# Nanobody substitutions at the surface of a bacterial GP-PDE protein

The target is a bacterial protein containing a GP-PDE (glycerophosphodiester phosphodiesterase) domain. The site combines a largely hydrophobic patch of strands with charged residues on nearby loops and helices.

Target sequence: MTRCTLFAHRGSKTLAPENTLSAFQAALDHGINWIETDVDILGDGTPIIMHDTALDRTTNHPGSYYDLTAEDLDDIDAGSWFSTDFAGEKVPTFAELIRFMNEHELNANIEIKSNEQGKKQTLTLIDNVIAELEHLDPARKVIVSSFNHVLLSIFKQRAPKLPVGCLYETVALYDDWKSMLELVGADYIHPEDSYLTKQRVDAFHAAGFGINAWTVDDPGRANQLANWGVDGVISNCPERLKGIAGAVSEK

Starting nanobody (VHH): EVQLVESGGGLVQPGGSLRLSCAASGFTFSRYDMGWFRQAPGQEREFVALISRGGRLTDYEDSAKGRFTISRDNAKNTVYLQMNSLKPEDTGVYFCAAEFLNFGRGADADYWGQGTQVTVSS

The two are predicted to dock like this:
């Protein structure tokens, strides 16, 4: 039986502002119980849900958040950029996401951003994410992913019971992928969809890895990937993909 | 039709060993994480052990660490639980479970077997 998990990329981001509780709720409202989301860290050590290294694109606040504290988030609007219906939406903390996941039985592919502040803050980000994950209900499911495979290797050493997935852009997916995944201790490879072939998918599976492809919005392509045996697709509009072969949503 | 069929249970004295097997059919076994859960009379079903689809990740409940070993053979569509140094508190019905994407440690897997009885008593 074909199975393919649908992940809401930063939540259902065509329906609500990306990486907000509203976007995660929108996914749940459409029967999608897996999200993909992004985690980085404030200057005070608080992990937050944010894709960019600056606040300009998705909030009313300019510039970096690296010098901000959790208290500063109270004055930041993360919704008005999307529409006035979401005015007053907040940048979630990671702790708030964990509570939301427990309350709503939501699962997550959590991308840890490659932090730009150096080794000390990168290690703090890893440790603080692990600490918050200790509050997750045992029935909740997570995959931890990153483009920074050194970061993931350290994460896996410190939290060996959590599955990890190596993110790859097509241009960075060299022939040494098996060696890299094995050195990291990864359970998954998360390749960019662009130019992904059935031959590549078969090779990843033969080596014993699960596959979650990103970002797939076309139903025909998503269905093709599912028929090739891709284990999940990360989509901006997963609610439009519920009809593909073996789609897995509510559980 | 998905089937998970456990075998290898029985009566054993404390300190003894048993090897449980779970034969899987009706799904692509190599794409599923596998686990063992147990249920004592009057208790909720509780996590015992899990193994990822590639065999790279294993996890055990605290009392099983060092005594139990989970393994899998994807060519035979079978998962195993080697149980050594068995104790009376290990008594219960042992269920095989299959989970498509990854491990939740709660008892809400995609597929369940019927269970095999393990009894540890002198």
């Amino acid at each position: 039986m074909t199975r393919c998990t649908l992940f809401a990329h930063r939540g259902s981001k065509t329906l609500a502002p990306e990486n907000t509780l509203s976007a995660f709720q929108a996914a749940l409202d459409h029967g999608i119980n897996w999200i993909e989301t992004d985690v980085d860290i404030l200057g005070d050590g608080t992990p937050i849900i944010m894709h960019d290294t600056a606040l300009d694109r998705t909030t009313n606040h300019p510039g970096s958040y690296y010098d901000l504290t959790a208290e500063d988030l109270d004055d930041i609007d993360a919704g008005s950029w999307f529409s006035t219906d979401f005015a007053g939406e907040k940048v979630p903390t990671f702790a708030e996401l964990i509570r939301f996941m427990n309350e709503h039985e939501l699962n997550a592919n959590i991308e840890i951003k490659s932090n730009e502040q150096g080794k000390k803050q990168t290690l703090t980000l890893i440790d603080n994410v692990i600490a918050e994950l200790e509050h997750l209900d045992p029935a909740r499911k997570v995959i931890v992913s990153s483009f920074n495979h050194v970061l993931l290797s350290i994460f896996k050493q410190r939290a060996p019971k959590l599955p990890v997935g190596c993110l790859y852009e097509t241009v960075a997916l060299y022939d040494d992928w098996k060696s890299m995944l094995e050195l990291v201790g990864a359970d998954y490879i998360h390749p960019e969809d662009s130019y992904l072939t059935k031959q590549r998918v078969d090779a990843f599976h033969a080596a014993g890895f699960g596959i979650n492809a990103w970002t797939v919005d076309d139903p025909g392509r998503a269905n093709q990937l599912a028929n090739w045996g891709v284990d999940g697709v990360i989509s901006n509009c997963p609610e439009r993909l519920k009809g593909i072969a073996g789609a897995v949503s509510e559980k | 039709e998905v089937q998970l069929v456990e075998s290898g249970g029985g009566l054993v004295q404390p300190g003894g060993s048993l090897r449980l097997s779970c034969a899987a059919s009706g799904f692509t076994f190599s794409r599923y994480d596998m686990g063992w859960f147990r249920q004592a009379p009057g208790q909720e079903r509780e996590f015992v052990a899990l193994i990822s689809r590639g065999g790279r990740l294993t996890d055990y409940e605290d009392s099983a660490k060092g005594r139990f070993t989970i393994s899998r053979d994807n060519a035979k569509n079978t998962v195993y639980l080697q149980m050594n140094s068995l104790k009376p508190e290990d008594t219960g019905v042992y269920f095989c479970a299959a989970e498509f994407l990854n491990f939740g440690r709660g008892a809400d897997a995609d597929y369940w077997g019927q269970g095999t009885q393990v009894t540890v008593s002198s």

All structures and outcomes here come from computation, with no affinity actually measured. Numbering runs sequentially along each chain rather than following an antibody scheme. Each mutant is compared with the working design, meaning the best nanobody so far.

## The charged rim

E99Y replaces a CDR3 glutamate that forms a salt bridge with target K141. For binding to the target, it is predicted to be harmful. The tyrosine finds no steady partner, so the lost charge pair is the likely cost.

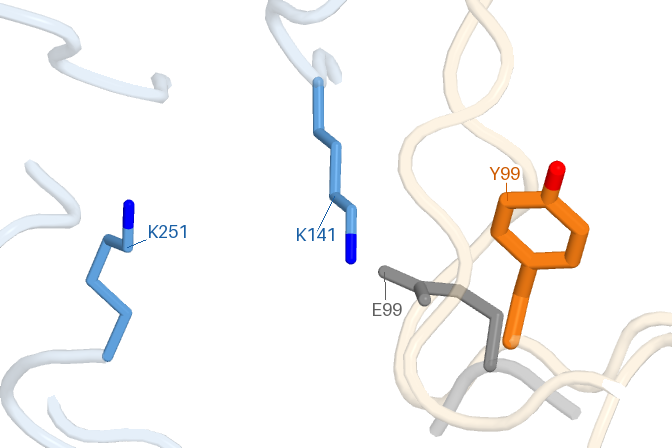
E99Y beside target K141 and K251, with the old side chain gray, the new one orange and target residues blue. Dashes in these pictures mark polar contacts in a single prediction; the text follows the consensus of the predictions, so the two can differ.

Y32V+L57I+F100P+R105G spans all three CDRs. Binder Y32 hydrogen-bonds to target R3, and F100 rests against target R3 and D231. Binder L57 and R105 touch target K161, with R105 also making a backbone hydrogen bond to target P138. The model suggests that this mutant leaves affinity far lower than before. It cannot be placed reliably on the target, and no single substitution can be blamed.

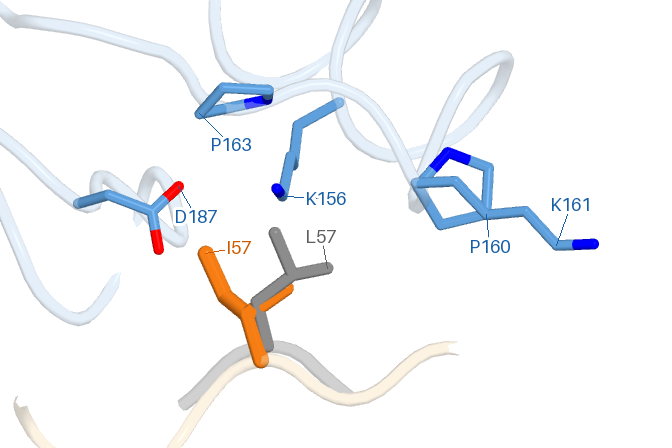
L57I, laid onto the earlier design's pose, with target K156, P160, K161, P163 and D187.

Y32Q changes only the CDR1 tyrosine that bonds to target R3. In this binder, it sharply reduces predicted binding. No dependable binding orientation emerges. Glutamine can also hydrogen-bond, so the ring's shape or reach probably matters.

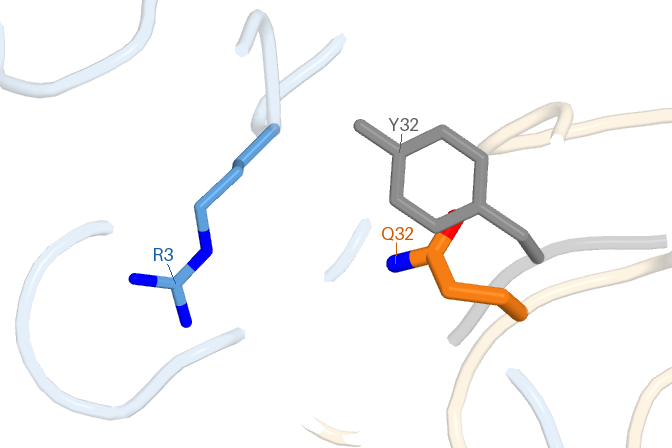
Y32Q beside target R3.

D108S alters a CDR3 aspartate that only grazes target A139, R140 and K141. For predicted binding, it is inconsequential. Serine makes no lasting contact, and there was apparently little to lose. The starting sequence remains the working design.

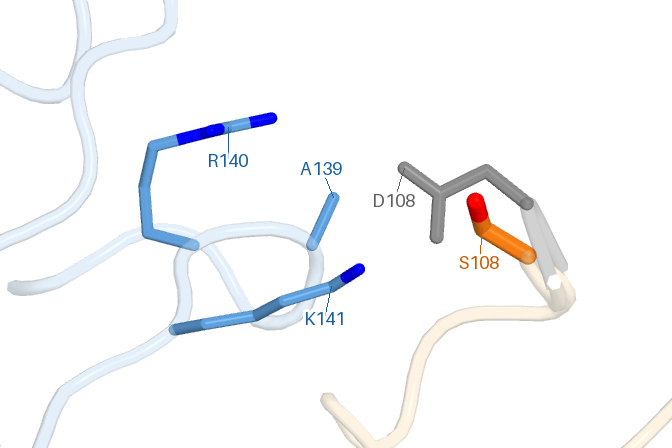
D108S near target A139, R140 and K141.

## CDR2 and CDR1

L57T replaces a CDR2 leucine lying against target K161. The model suggests that it leaves affinity higher than before, and it joins the working design. Threonine hydrogen-bonds to target K156 and D187 while touching K161, L162 and P163. Binder S52 gains a bond to target D187, although binder D59 loses its salt bridge to target K161. A small hydroxyl-bearing residue seems to suit these charged neighbors better than leucine.

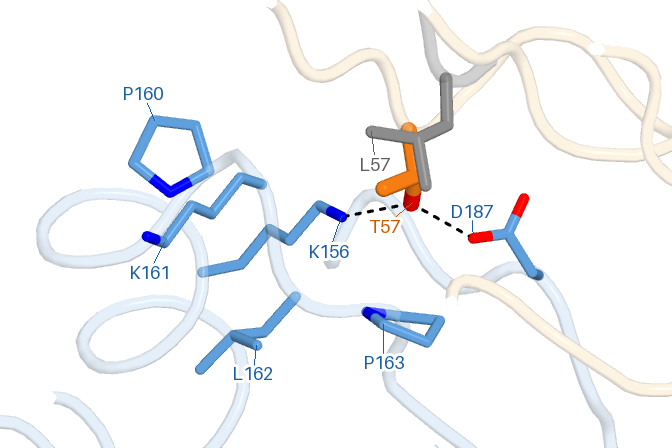
L57T among target K156, P160, K161, L162, P163 and D187.

R31F removes a CDR1 arginine that pairs with target D231 and hydrogen-bonds to the target backbone at R3 and G229. For binding, it is predicted to be very harmful. Phenylalanine touches only target H205, presumably a poor exchange for a charge pair and hydrogen bonds that its ring cannot supply.

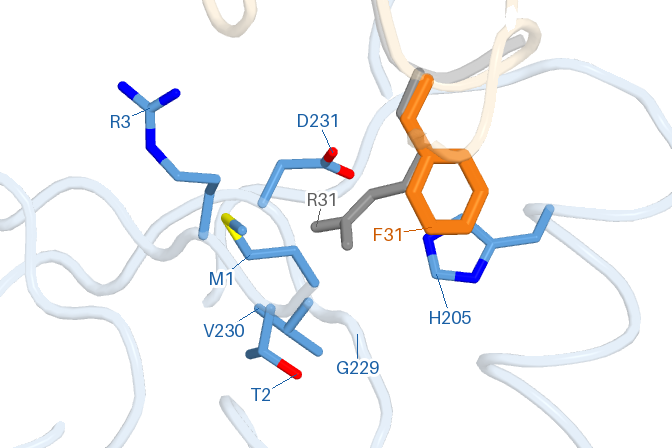
R31F with target M1, T2, R3, H205, G229, V230 and D231.

S52R+R53K+T57S+D110I changes both binder residues bonded to target D187, plus R53 and D110, which form salt bridges with target D231 and R3 respectively. In this binder, the combination reduces modelled binding. S57 keeps threonine's hydrogen bonds, but R52 turns to the backbone of target K161 and K53 to target Y188. Both salt bridges vanish, as do CDR1's hydrogen bonds to target R3. Those losses plausibly explain the result, though their shares are unknown.

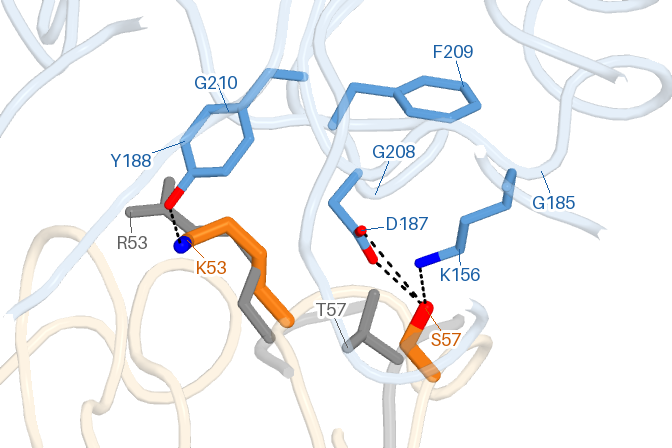
T57S and R53K with target K156, G185, D187, Y188, G208, F209 and G210.

## CDR3 and the strand patch

E99D shortens the acid paired with target K141. The model suggests that affinity stays about where it was, so E99 is retained. Aspartate keeps that salt bridge and adds one to target K251. Taken with E99Y, this implies that charge matters more than length here.

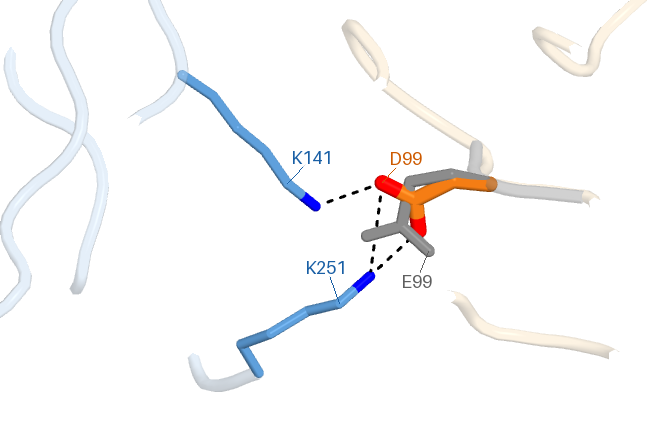
E99D beside target K141 and K251.

N102D puts a charge on a residue that leans against target K141. For binding to the target, it is predicted to make little difference. Aspartate adds contact with target W34 and a hydrogen bond to the V142 backbone. The cost of partly burying a charge may cancel these gains.

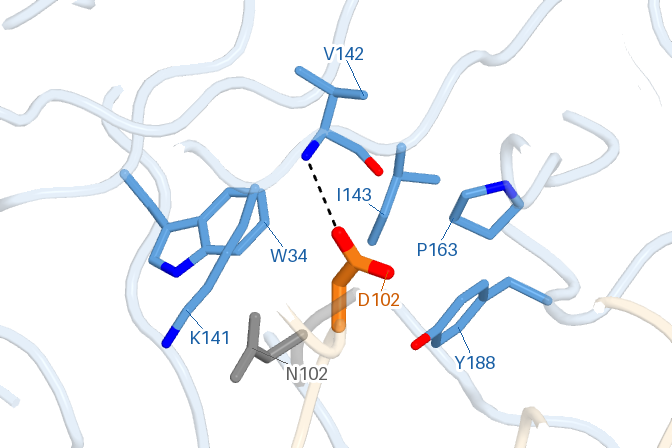
N102D among target W34, K141, V142, I143, P163 and Y188.

R53K+D59W+L101H+F103M includes the leucine seated on target T5, F7, W34, I143 and Y188. Binder R53 pairs with target D231, D59 touches target K161, and F103 has no steady partner. In this binder, the set greatly reduces predicted binding. H101 hydrogen-bonds to target T5 and Y188 but leaves F7, K53 again lacks the salt bridge, and binder S52 loses its bond to target D187. A polar ring on a greasy patch may be part of the problem.

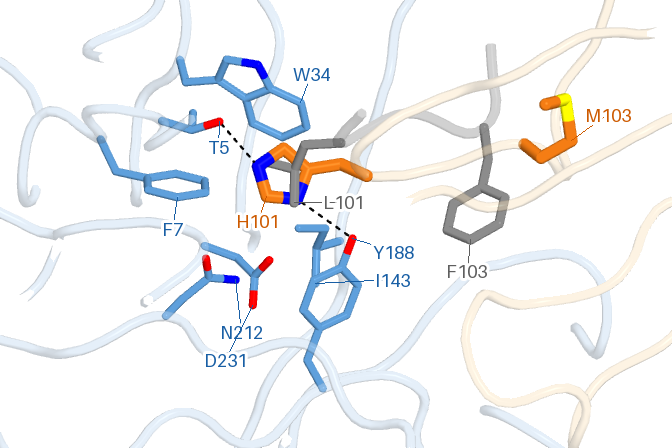
L101H and F103M with target T5, F7, W34, I143, Y188, N212 and D231.

L101Y changes that same leucine alone. The model suggests that affinity is essentially unchanged, and leucine stays. Tyrosine keeps the patch contacts, reaches target D231 and hydrogen-bonds to target N212. The patch apparently accepts a larger residue without rewarding it.

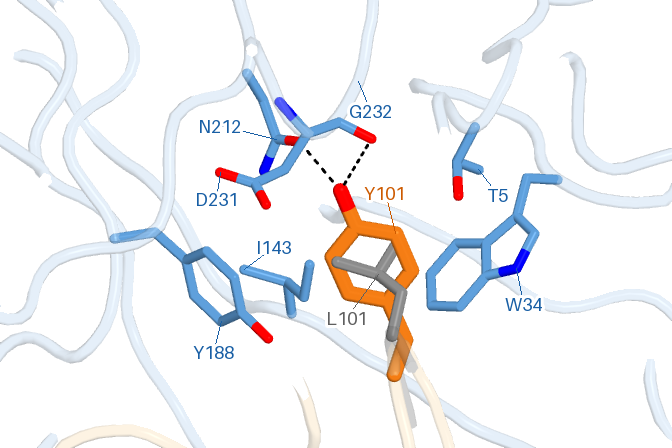
L101Y against target T5, W34, I143, Y188, N212, D231 and G232.

N102V swaps the asparagine beside target K141 for a branched hydrophobic residue. For binding, it is predicted to be beneficial, and it is carried forward. Valine nestles among target W34, K141, I143 and P163. Binder L101 gains a backbone hydrogen bond to target Y188, while binder R56 trades its salt bridge with target E182 for a backbone bond to target K156. N102D also gains the Y188 bond without benefit, so nonpolar packing is the likelier explanation.

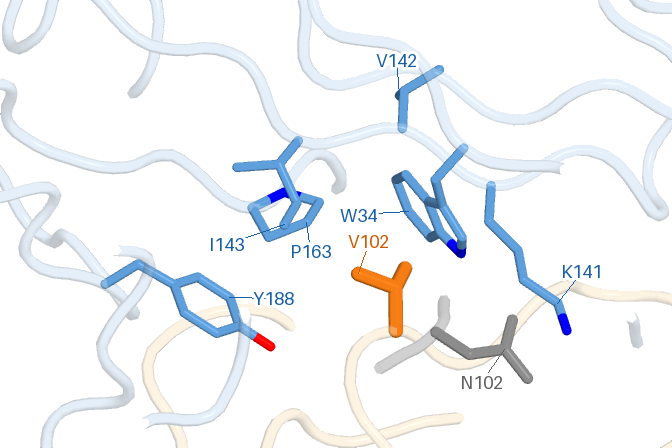
N102V among target W34, K141, V142, I143, P163 and Y188.

D59E+F100R+L101A+R105Q alters the leucine on the patch, the phenylalanine against target R3 and D231, and two residues contacting target K161. In this binder, it is expected to reduce binding severely. A101 merely brushes target T5. R100 pairs with target D231, while binder R31 loses that pairing and CDR1 loses its hydrogen bonds to target R3. An uncovered patch and competition between the arginines could both contribute.

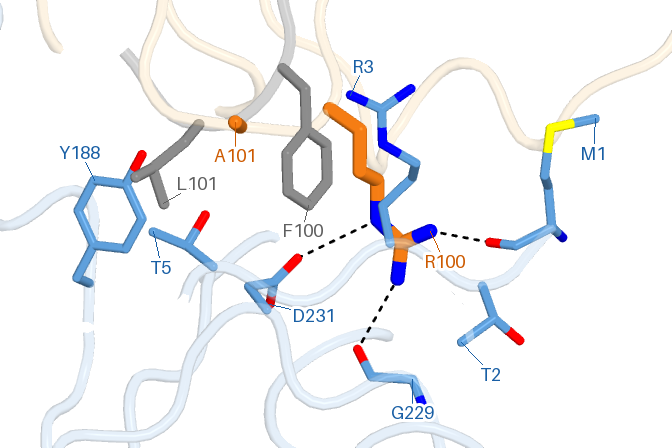
F100R and L101A with target M1, T2, R3, T5, Y188, G229 and D231.

L101M exchanges the leucine on the patch for a more flexible hydrophobic chain. The model suggests that it leaves affinity roughly where it was, so the working design is unchanged. Methionine covers the same target residues plus D231, and seems to do much the same job.

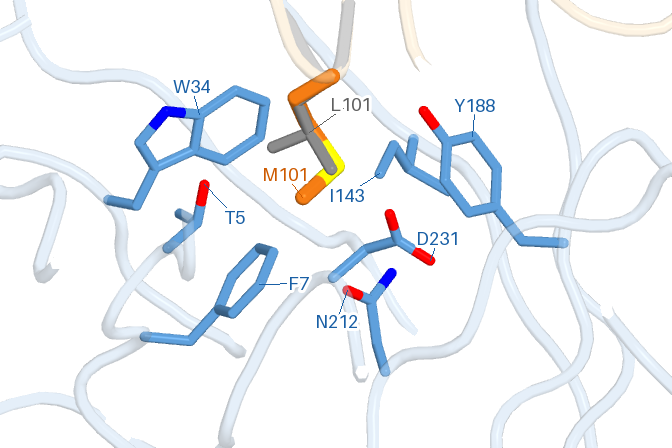
L101M against target T5, F7, W34, I143, Y188, N212 and D231.

## CDR2 and CDR3 together

S52V+T57Y+L101Q+G106A replaces the two hydroxyl residues bonded to target D187, the leucine on the patch, and a glycine skimming target P138 and A139. For binding to the target, it is predicted to be harmful. V52 and Y57 make no hydrogen bonds to the target. Q101 bonds to target T5, Y188, N212 and the D231 backbone, but gives up most of leucine's packing. The new polar contacts apparently fail to repay the combined losses.

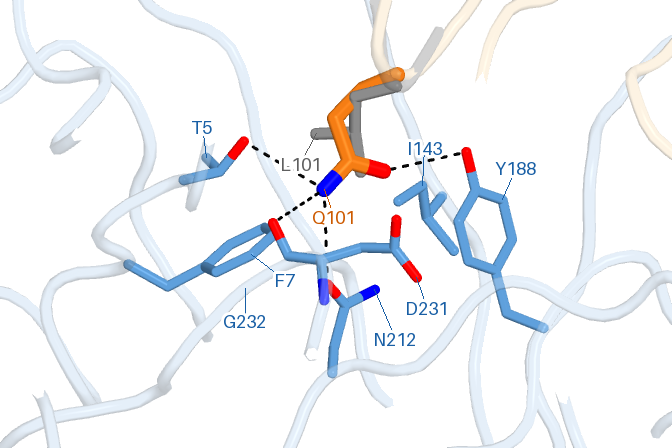
L101Q with target T5, F7, I143, Y188, N212, D231 and G232.

S52I+L101M+F103L+G104T changes the serine bonded to target D187, the same leucine, the unpartnered F103, and a glycine lightly touching target P138 through K141. In this binder, the combination boosts predicted binding and becomes the working design. I52 lies against target D187, and T104 hydrogen-bonds to the backbone of target P138 while touching K141. Binder R56 regains its salt bridge with target E182, and L103 still has no steady contact. Since L101M alone is neutral, the gain probably involves the other substitutions, but none is isolated.

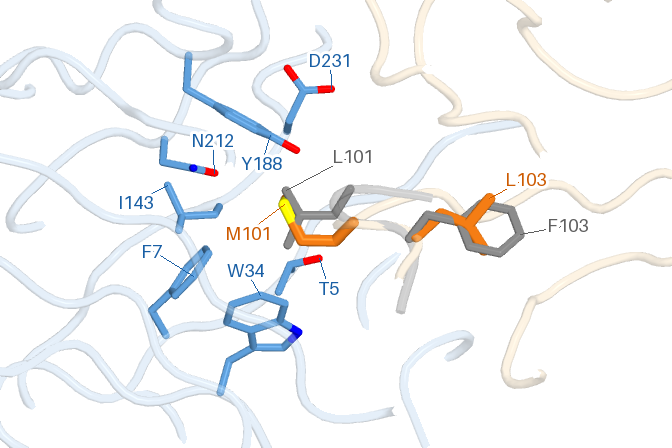
L101M and F103L with target T5, F7, W34, I143, Y188, N212 and D231.

## The whole interface

The best design overall carries S52I+L57T+L101M+N102V+F103L+G104T. It is predicted to bind far better than the starting nanobody, with a confidently modelled interface.

Final sequence: EVQLVESGGGLVQPGGSLRLSCAASGFTFSRYDMGWFRQAPGQEREFVALIIRGGRTTDYEDSAKGRFTISRDNAKNTVYLQMNSLKPEDTGVYFCAAEFMVLTRGADADYWGQGTQVTVSS

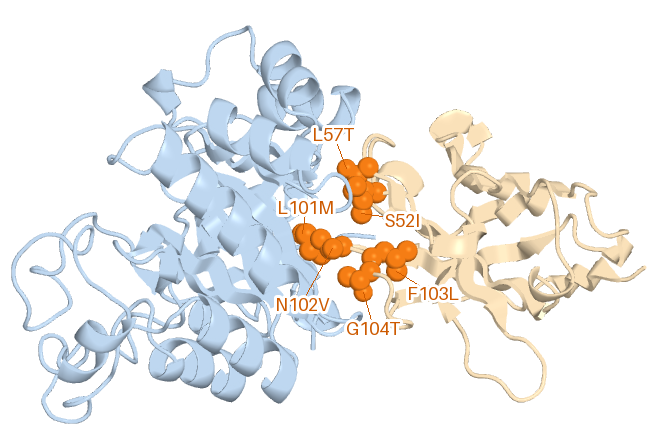
The final complex, with the target pale blue, the binder pale orange and side chains that differ from the start as orange spheres.

The predictions favor a hydrophobic CDR3 tip on the strand patch around target W34 and Y188. Binder position 101 takes leucine, methionine or tyrosine about equally well, and 102 prefers valine to asparagine or aspartate.

Around that tip, they favor R31 and Y32 facing target D231 and R3, an acid at 99 for target K141, and threonine at 57 for target K156 and D187. The best design also keeps binder R53, F100 and D110 and adds I52, L103 and T104, though the evidence for these comes only from combined substitutions.

The clearest things to avoid are replacing the charged residues at 31 or 99 with aromatics and giving up the ring at 32. Alanine, histidine and glutamine at 101 are also suspect, since each appears only in combinations predicted to bind worse. Extra hydrogen bonds alone do not reliably improve predicted binding to this target.